# Fitting a nanobody to the ribonuclease P protein

A binder that covers a mixed protein surface must bury nonpolar groups while compensating for the water it strips from polar ones. The site on the ribonuclease P protein component from Eubacteriales posed this problem, with hydrocarbon side chains, hydroxyls, positive charges and exposed backbone spread across strands, helices and loops.

Target sequence: MERLKKNYQYQYVYKNGVSASDKYFTVIAAKSGGGPRFGFSVSKKYGKAVARNRLRRRLKECCRLLSPCIRAGFAFVVIPHAPAEDFSEIKKSLTALFKRHKAWIGEECES

Starting nanobody sequence: QVQLVESGGGLVQAGGSLRLSCAASGATYDVPTMTWFRQAPGKEREFVAAVNVILGTTTYLPSVKGRFTISRDNAKNTVYLQMSSLKPEDTAVYYCGGSKRFGIGPRIEYDYWGQGTQVTVSS

Folding the sequences together gives this model.
């Protein structure tokens, strides 16, 4: 799984991206060359550093599992804004959001 | 599908204040960027202000900076334009807009527009 690592990559997605949201997450998608890339923006208001780092790890793992089902040519930023503690809820929500971005590439990936 | 309804326009004397409101309804989760534009008779629409409601970032037309404030009440899905120190050149129809784009500014594509509300500033 490729990741956004530098601030200018996040700013590119913020400036050029289109958002899709549900009650748990906003996913911003911007066209970008290469394979799908993922960034994670967890606000300090979410909690202390340990809680934020745990959430980042869960989001990274979920996006790693979904990445083979996601179309190349996009950079994404995932922004949590409500508690979603169950991994299956995270996966279901993010899958639906990637589908709304027209970034999902196959039905076989839903299992 | 998002519907935007402006209110709060009217006649005000120069130096006065007015607060415009834009109530959003529908699939508002997908509209991170809200804006105000204005159009005076015989002129093109002019960007006034924008806010990204997730990050809280704002930007303003330079001629209104310090006089106008854009804000949002998330509980009401409403964006406000607080206008102070009004001048006759602020006279225009003010339009609320919304964008699925995450960026803010005059050149992004806006997907939704309200009907407009008239602001008239008398000298």

All structures and effects on binding described here were computed, not measured. Residues are numbered sequentially along each chain rather than by an antibody convention, and CDR1, CDR2 and CDR3 are the binder's recognition loops. Each mutant was made from, and compared with, the best design so far, called the template.

## Mutant 1: D30G

The binder's Asp30, in CDR1, formed a salt bridge with target Arg100 and a hydrogen bond to the backbone of target Ser21. D30G, within this binding loop, was predicted to disfavor binding. The mutant could not be placed reliably on the target, but glycine probably gave up these interactions and offered nothing in exchange.

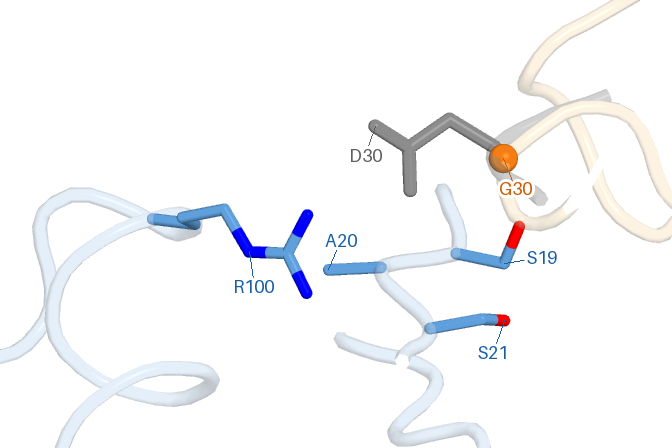
D30G beside target Ser19, Ala20, Ser21 and Arg100, with the old side chain gray, the new residue orange and target residues blue. Throughout, dashed lines are the polar contacts of just the one model drawn; some don't hold up in repeat predictions, and the text doesn't count them.

## Mutant 2: T57I/E109A

Neither the binder's Thr57 in CDR2 nor its Glu109 in CDR3 touched the target consistently. Incorporating T57I/E109A reduced the predicted affinity. No dependable model of the complex emerged, and the template's contacts did not explain the loss.

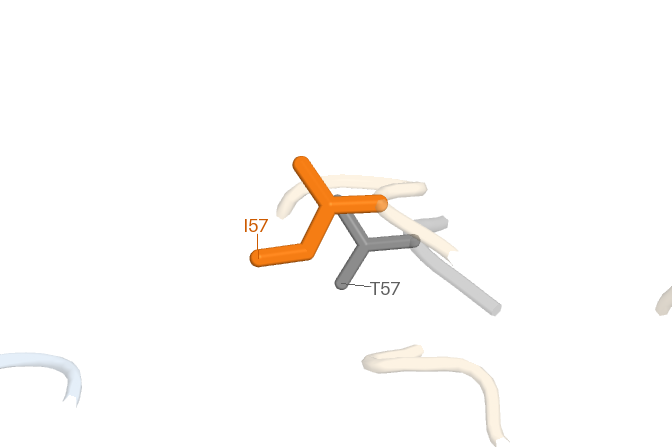
T57I, with no target residue near enough to be drawn.

## Mutant 3: R101G/F102Y

In CDR3, the binder's Arg101 rested against target Val18. Its neighbor Phe102 nestled among target Tyr14, Ile28 and Ile79 and shared a backbone hydrogen bond with target Gly17. As a variant of the template, R101G/F102Y was modelled as a weaker binder.

Its position on the target was uncertain. Glycine may have loosened the loop, or the added hydroxyl may have suited the nonpolar patch poorly, but the two effects could not be separated.

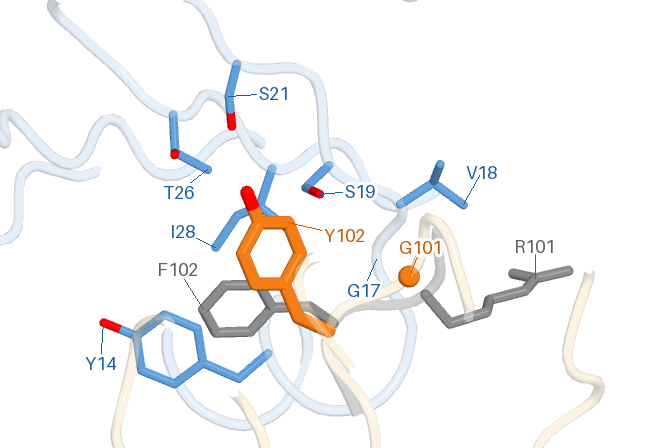
R101G/F102Y laid onto the template's pose, near target Tyr14, Gly17, Val18 and Ile28.

## Mutant 4: F102W

This mutation enlarged the binder's ring that lay against target Tyr14, Ile28 and Ile79. As a result of F102W, computed affinity decreased. No trustworthy bound structure was obtained. Since tryptophan is also aromatic and largely nonpolar, its size or shape was the likely difficulty.

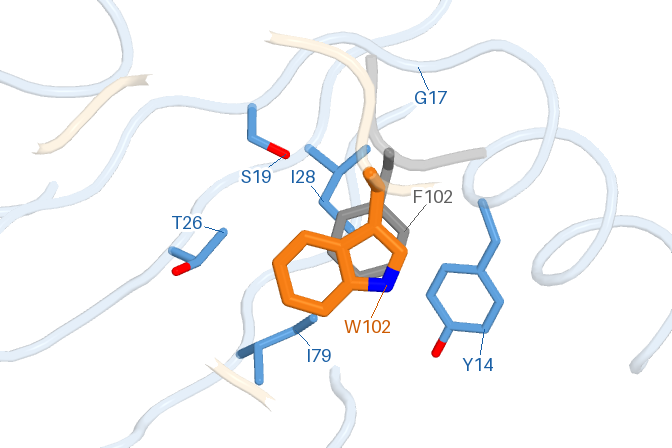
F102W among target Tyr14, Gly17, Ile28 and Ile79.

## Mutant 5: V53I/K100R

The binder's Val53 in CDR2 had no lasting target contact, while its Lys100 in CDR3 paired backbone to backbone with target Ser19. V53I/K100R, compared with the template, was predicted to preserve affinity, and it was not carried forward.

Ile53 likewise found no partner, and the binder's new arginine kept the bond to Ser19. That bond uses only main-chain atoms, which may explain why a similar side chain made little difference.

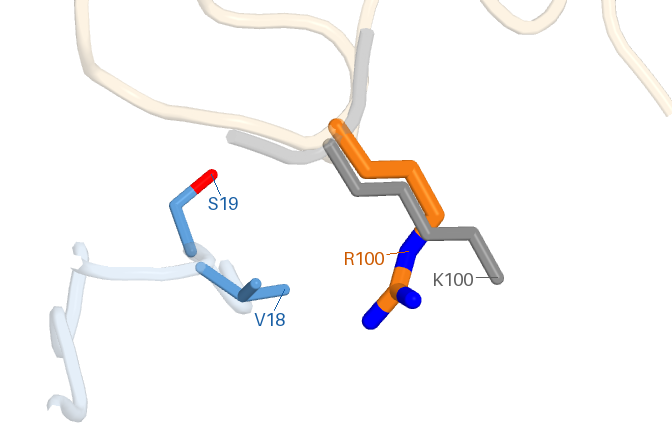
The binder's K100R mutation beside target Val18 and Ser19.

## Mutant 6: K100E/G103S

The binder's Lys100 and Gly103 formed backbone hydrogen bonds with target Ser19 and Tyr14, respectively. K100E/G103S, within CDR3, disfavored binding in the prediction, and the bound arrangement was unresolved. Either the charge reversal or a new hydroxyl close to the target could have been responsible.

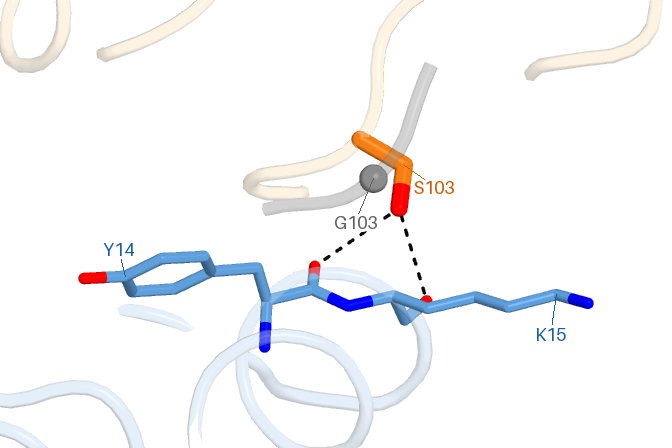
G103S beside target Tyr14 and Lys15.

## Mutant 7: D30Q

Here a longer, neutral amide replaced the binder's carboxylate that engaged target Arg100 and Ser21. Incorporating D30Q lowered the expected affinity. The model gave no reliable contacts for glutamine, which, like glycine, probably surrendered the salt bridge without a compensating gain.

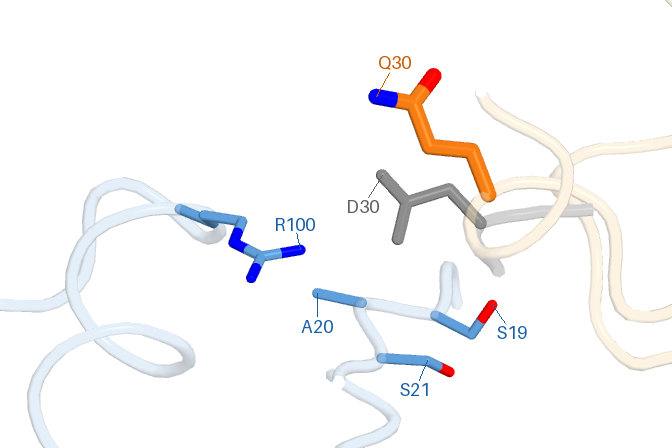
D30Q near target Ser19, Ala20, Ser21 and Arg100.

## Mutant 8: G103A

The binder's Gly103 met the target through a backbone hydrogen bond with Tyr14. As a variant of the template, G103A was predicted to be a stronger binder, and it became the new template.

Ala103 kept that bond and also packed against target Lys15. Its methyl group probably buried a little more surface, and it may have restrained CDR3, since alanine allows fewer backbone conformations than glycine.

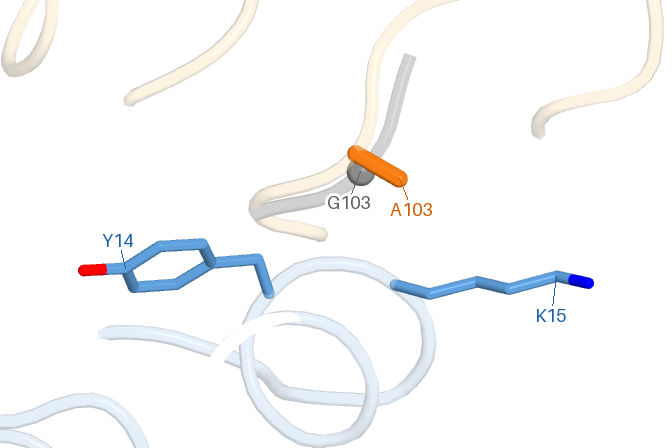
G103A beside target Tyr14 and Lys15.

## Mutant 9: I54V/R101K

In this template, the binder's Ile54 in CDR2 lay against target Ile79, and its Arg101 only grazed target Gly17 and Val18. With I54V/R101K, computed affinity held about level, and the template was unchanged.

Val54 still reached Ile79, while Lys101 brushed Gly17. Both mutations conserved the character of the side chain, which was presumably enough at these positions.

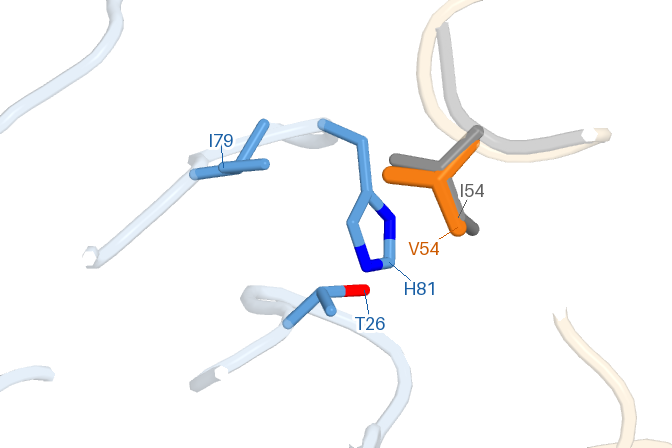
I54V near target Thr26, Ile79 and His81.

## Mutant 10: K100I/F102Y

The binder's Lys100 and Phe102 were bonded through their backbones to target Ser19 and Gly17, with the phenyl ring against target Tyr14 and Ile28. K100I/F102Y, compared with the template, was predicted to reduce affinity greatly.

The complex could not be modelled with confidence. Tyrosine at position 102 had now appeared in two weakened mutants, although β-branched isoleucine might also have disturbed the loop.

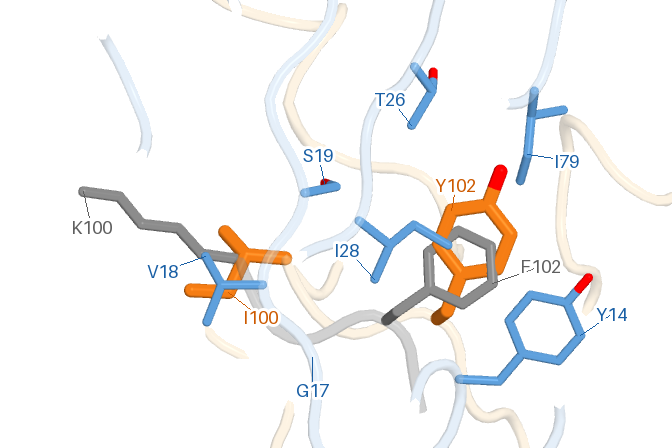
K100I/F102Y with target Tyr14, Gly17, Val18, Ser19, Ile28 and Ile79.

## Mutant 11: L55F

The binder's Leu55 made only glancing contact with target Ile79. L55F, within CDR2, was predicted to favor binding, and it joined G103A in the template.

Phe55 packed against both Tyr14 and Ile79 of the target. The broader ring apparently covered surface that leucine had left open, extending the nonpolar cluster around the binder's Phe102.

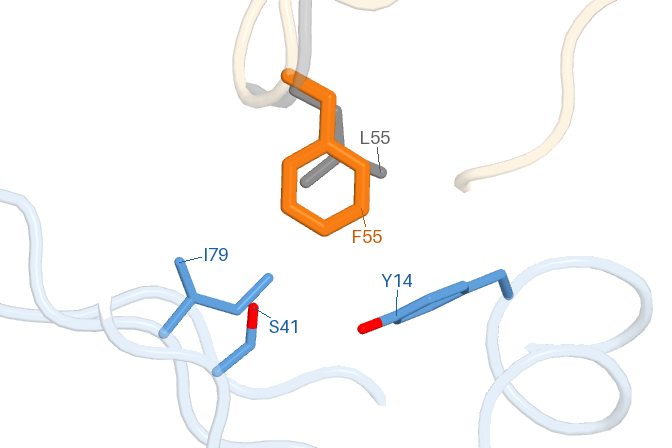
L55F beside target Tyr14, Ser41 and Ile79.

## Mutant 12: Y29L/F102Y

The binder's Tyr29, in CDR1, lay over target Ser21 and Asp22, with its backbone hydrogen-bonded to Ser21. Its Phe102 occupied the usual nonpolar patch. Incorporating Y29L/F102Y sharply reduced the modelled affinity.

No convincing binding geometry was found. The recurring F102Y was a plausible cause, but losing the ring at position 29 could have contributed.

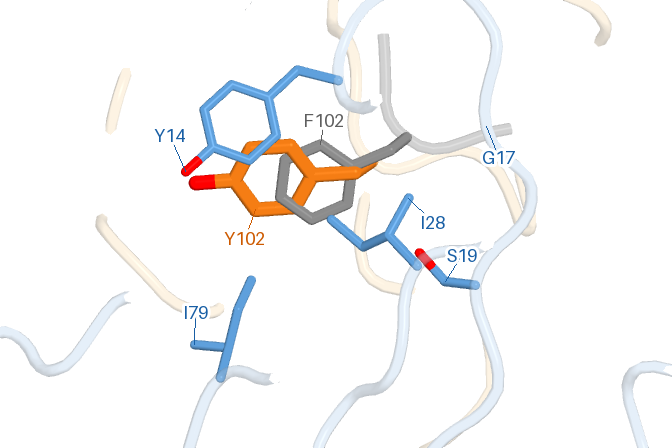
F102Y near target Tyr14, Gly17, Ser19, Ile28 and Ile79.

## Mutant 13: F55Y

This mutation added a hydroxyl to the binder's Phe55, which contacted target Tyr14 and Ile79. As a variant of the template, F55Y was computed to be a much weaker binder.

Yet Tyr55 retained the packing and formed hydrogen bonds to target Tyr14 and Ser41, while the binder's Arg101 gained one to the backbone of target Asn16. These contacts did not explain the loss. One possibility is that the new bonds failed to repay the cost of removing water from the hydroxyl and making room for it.

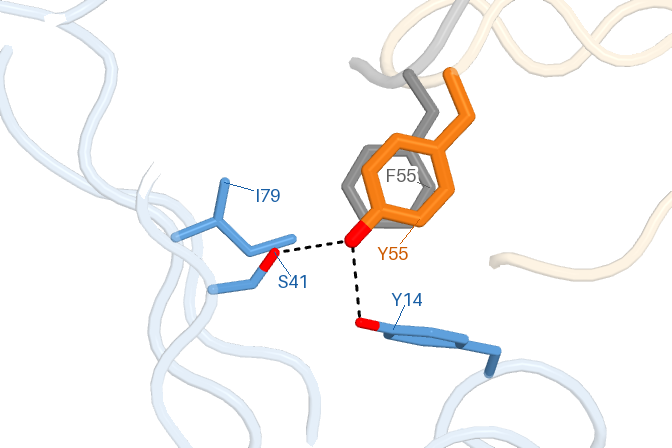
F55Y beside target Tyr14, Ser41 and Ile79.

## Mutant 14: F102Y

The binder's Phe102, set against target Tyr14, Ile28 and Ile79, was now changed to tyrosine alone. As a result of F102Y, predicted affinity fell steeply.

The mutant's placement was again uncertain, but this mutation was sufficient by itself for a large computed loss. The ring's tip probably sat where a hydroxyl lacked either space or a polar partner.

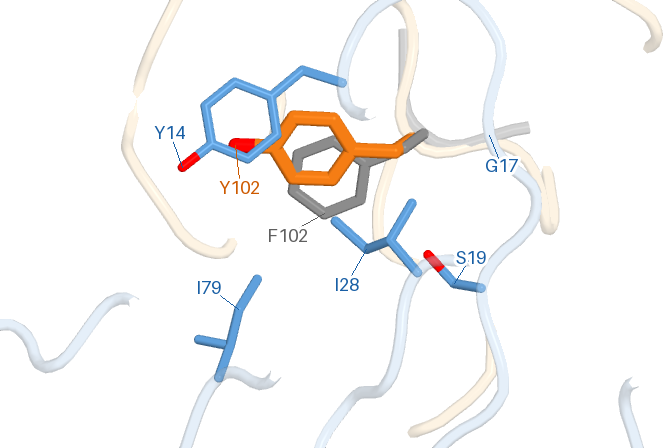
F102Y among target Tyr14, Gly17, Ser19, Ile28 and Ile79.

## Mutant 15: F55S

A small polar side chain replaced the binder's ring at position 55, which had covered target Tyr14 and Ile79. F55S, compared with the template, was predicted to reduce affinity.

Ser55 made no persistent target contact, so lost packing was the likely cause. The penalty was smaller than for tyrosine, suggesting that an ill-suited group can cost more than an empty space.

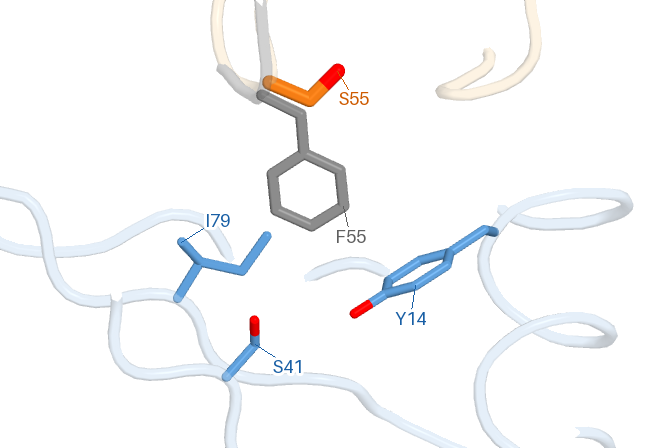
F55S near target Tyr14, Ser41 and Ile79.

## Mutant 16: Y29T/T33S

The binder's Tyr29 touched target Ser21 and Asp22 and bonded to Ser21 through its backbone, whereas its Thr33 had no regular target partner. Y29T/T33S, within CDR1, favored binding in the prediction, and both mutations entered the template.

Thr29 packed against Ser21 and paired with it backbone to backbone, while Ser33 made no stable contact. The binder's Asp30 lost its hydrogen bond to the Ser21 backbone. The smaller side chains may have let the loop settle differently, but neither could be credited alone.

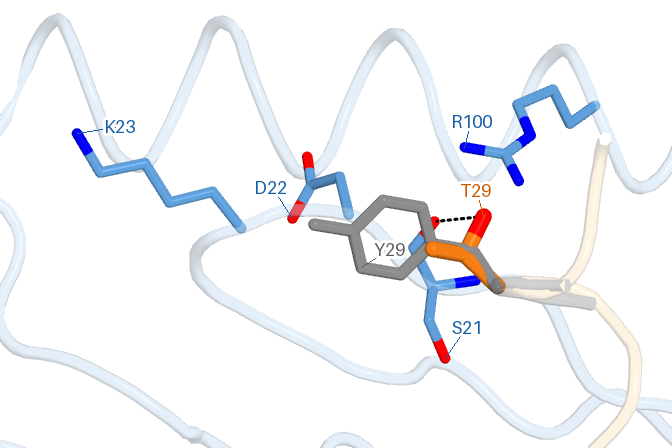
Y29T beside target Ser21, Asp22, Lys23 and Arg100.

## Mutant 17: D30I/K100L

The binder's Asp30 still formed its salt bridge with target Arg100. The binder's Lys100 leaned on target Val18 and paired with the backbone of target Ser19. Incorporating D30I/K100L greatly boosted predicted affinity, and this mutant became the template.

Ile30 packed against target Ser21 and His81. Leu100 kept the pairing with Ser19 and bonded further to that residue through its own backbone, although the binder's Thr29 lost its backbone pairing with Ser21.

The salt bridge was therefore dispensable in this setting. Unlike glycine or glutamine, isoleucine may have replaced it with useful packing, and removing charged groups may have made the interface easier to dehydrate. Each mutation's share of the gain remained unknown.

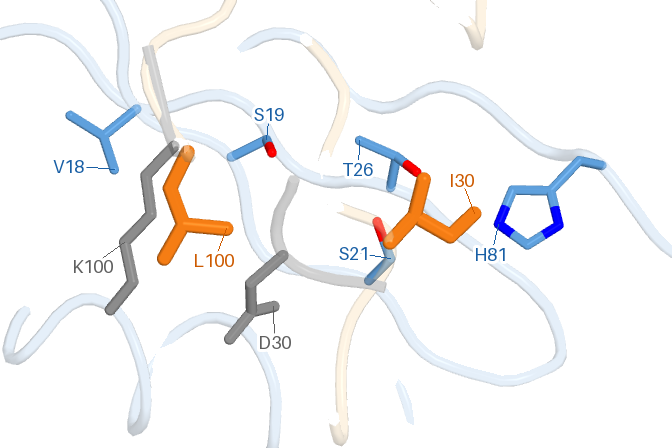
D30I/K100L, with the earlier binder laid onto the mutant's pose, near target Val18, Ser19, Ser21 and His81.

## Mutant 18: F102Y

In the revised template, the binder's Phe102 still contacted target Tyr14, Ile28 and Ile79 and bonded to the backbone of target Gly17. As a variant of this template, F102Y was predicted to be a far weaker binder and was not kept.

Tyr102 retained all of those contacts, so they did not account for the result. As before, an unfavorably buried hydroxyl was a reasonable inference.

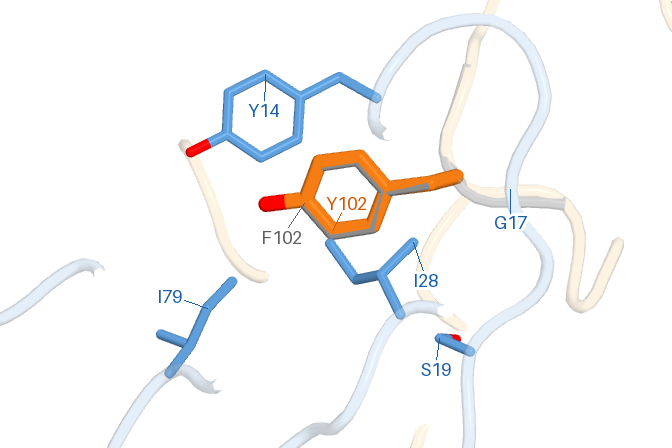
F102Y with target Tyr14, Gly17, Ser19, Ile28 and Ile79.

## The resulting design and the target's preferences

The best design overall was mutant 17, which differed from the starting nanobody by Y29T/D30I/T33S/L55F/K100L/G103A. It was predicted to bind far more strongly than the start, and its interface was modelled with confidence.

Final sequence: QVQLVESGGGLVQAGGSLRLSCAASGATTIVPSMTWFRQAPGKEREFVAAVNVIFGTTTYLPSVKGRFTISRDNAKNTVYLQMSSLKPEDTAVYYCGGSLRFAIGPRIEYDYWGQGTQVTVSS

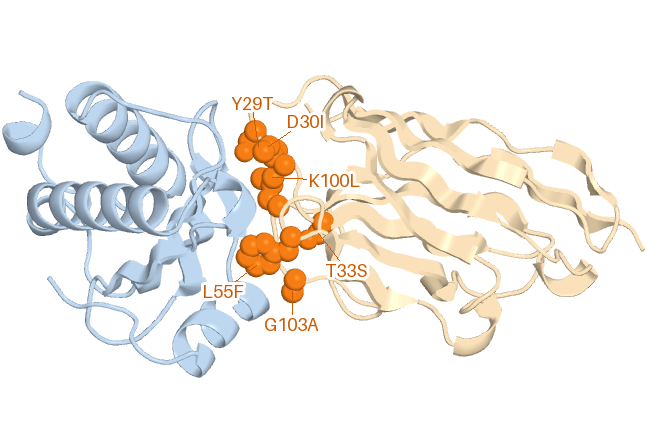
The whole final complex, with the target pale blue, the binder pale orange and the side chains that differ from the start as orange spheres.

The predictions favored a nonpolar core over target Tyr14, Ile28 and Ile79, supplied by phenylalanines at binder positions 55 and 102. Beside them, the binder's Ile54 contacted target Thr26 and Ile79, and valine appeared tolerable there.

Backbone hydrogen bonds tied binder positions 100, 102 and 103 to target Ser19, Gly17 and Tyr14. Alanine was preferred to glycine at 103, where it reached target Lys15. Leucine at 100 was favored together with isoleucine at 30, which covered target Ser21 and His81. In the final CDR1, Thr29, introduced with Ser33, bonded to the backbone of target Ser21, and the backbone of Thr28 bonded to target Arg100.

The predictions argued most strongly against tyrosine at binder position 55 or 102. They also disfavored tryptophan at 102, serine at 55, and glycine or glutamine at 30. Overall, they favored a binder that kept its CDR3 backbone pairing and surrounded it with closely fitting nonpolar side chains.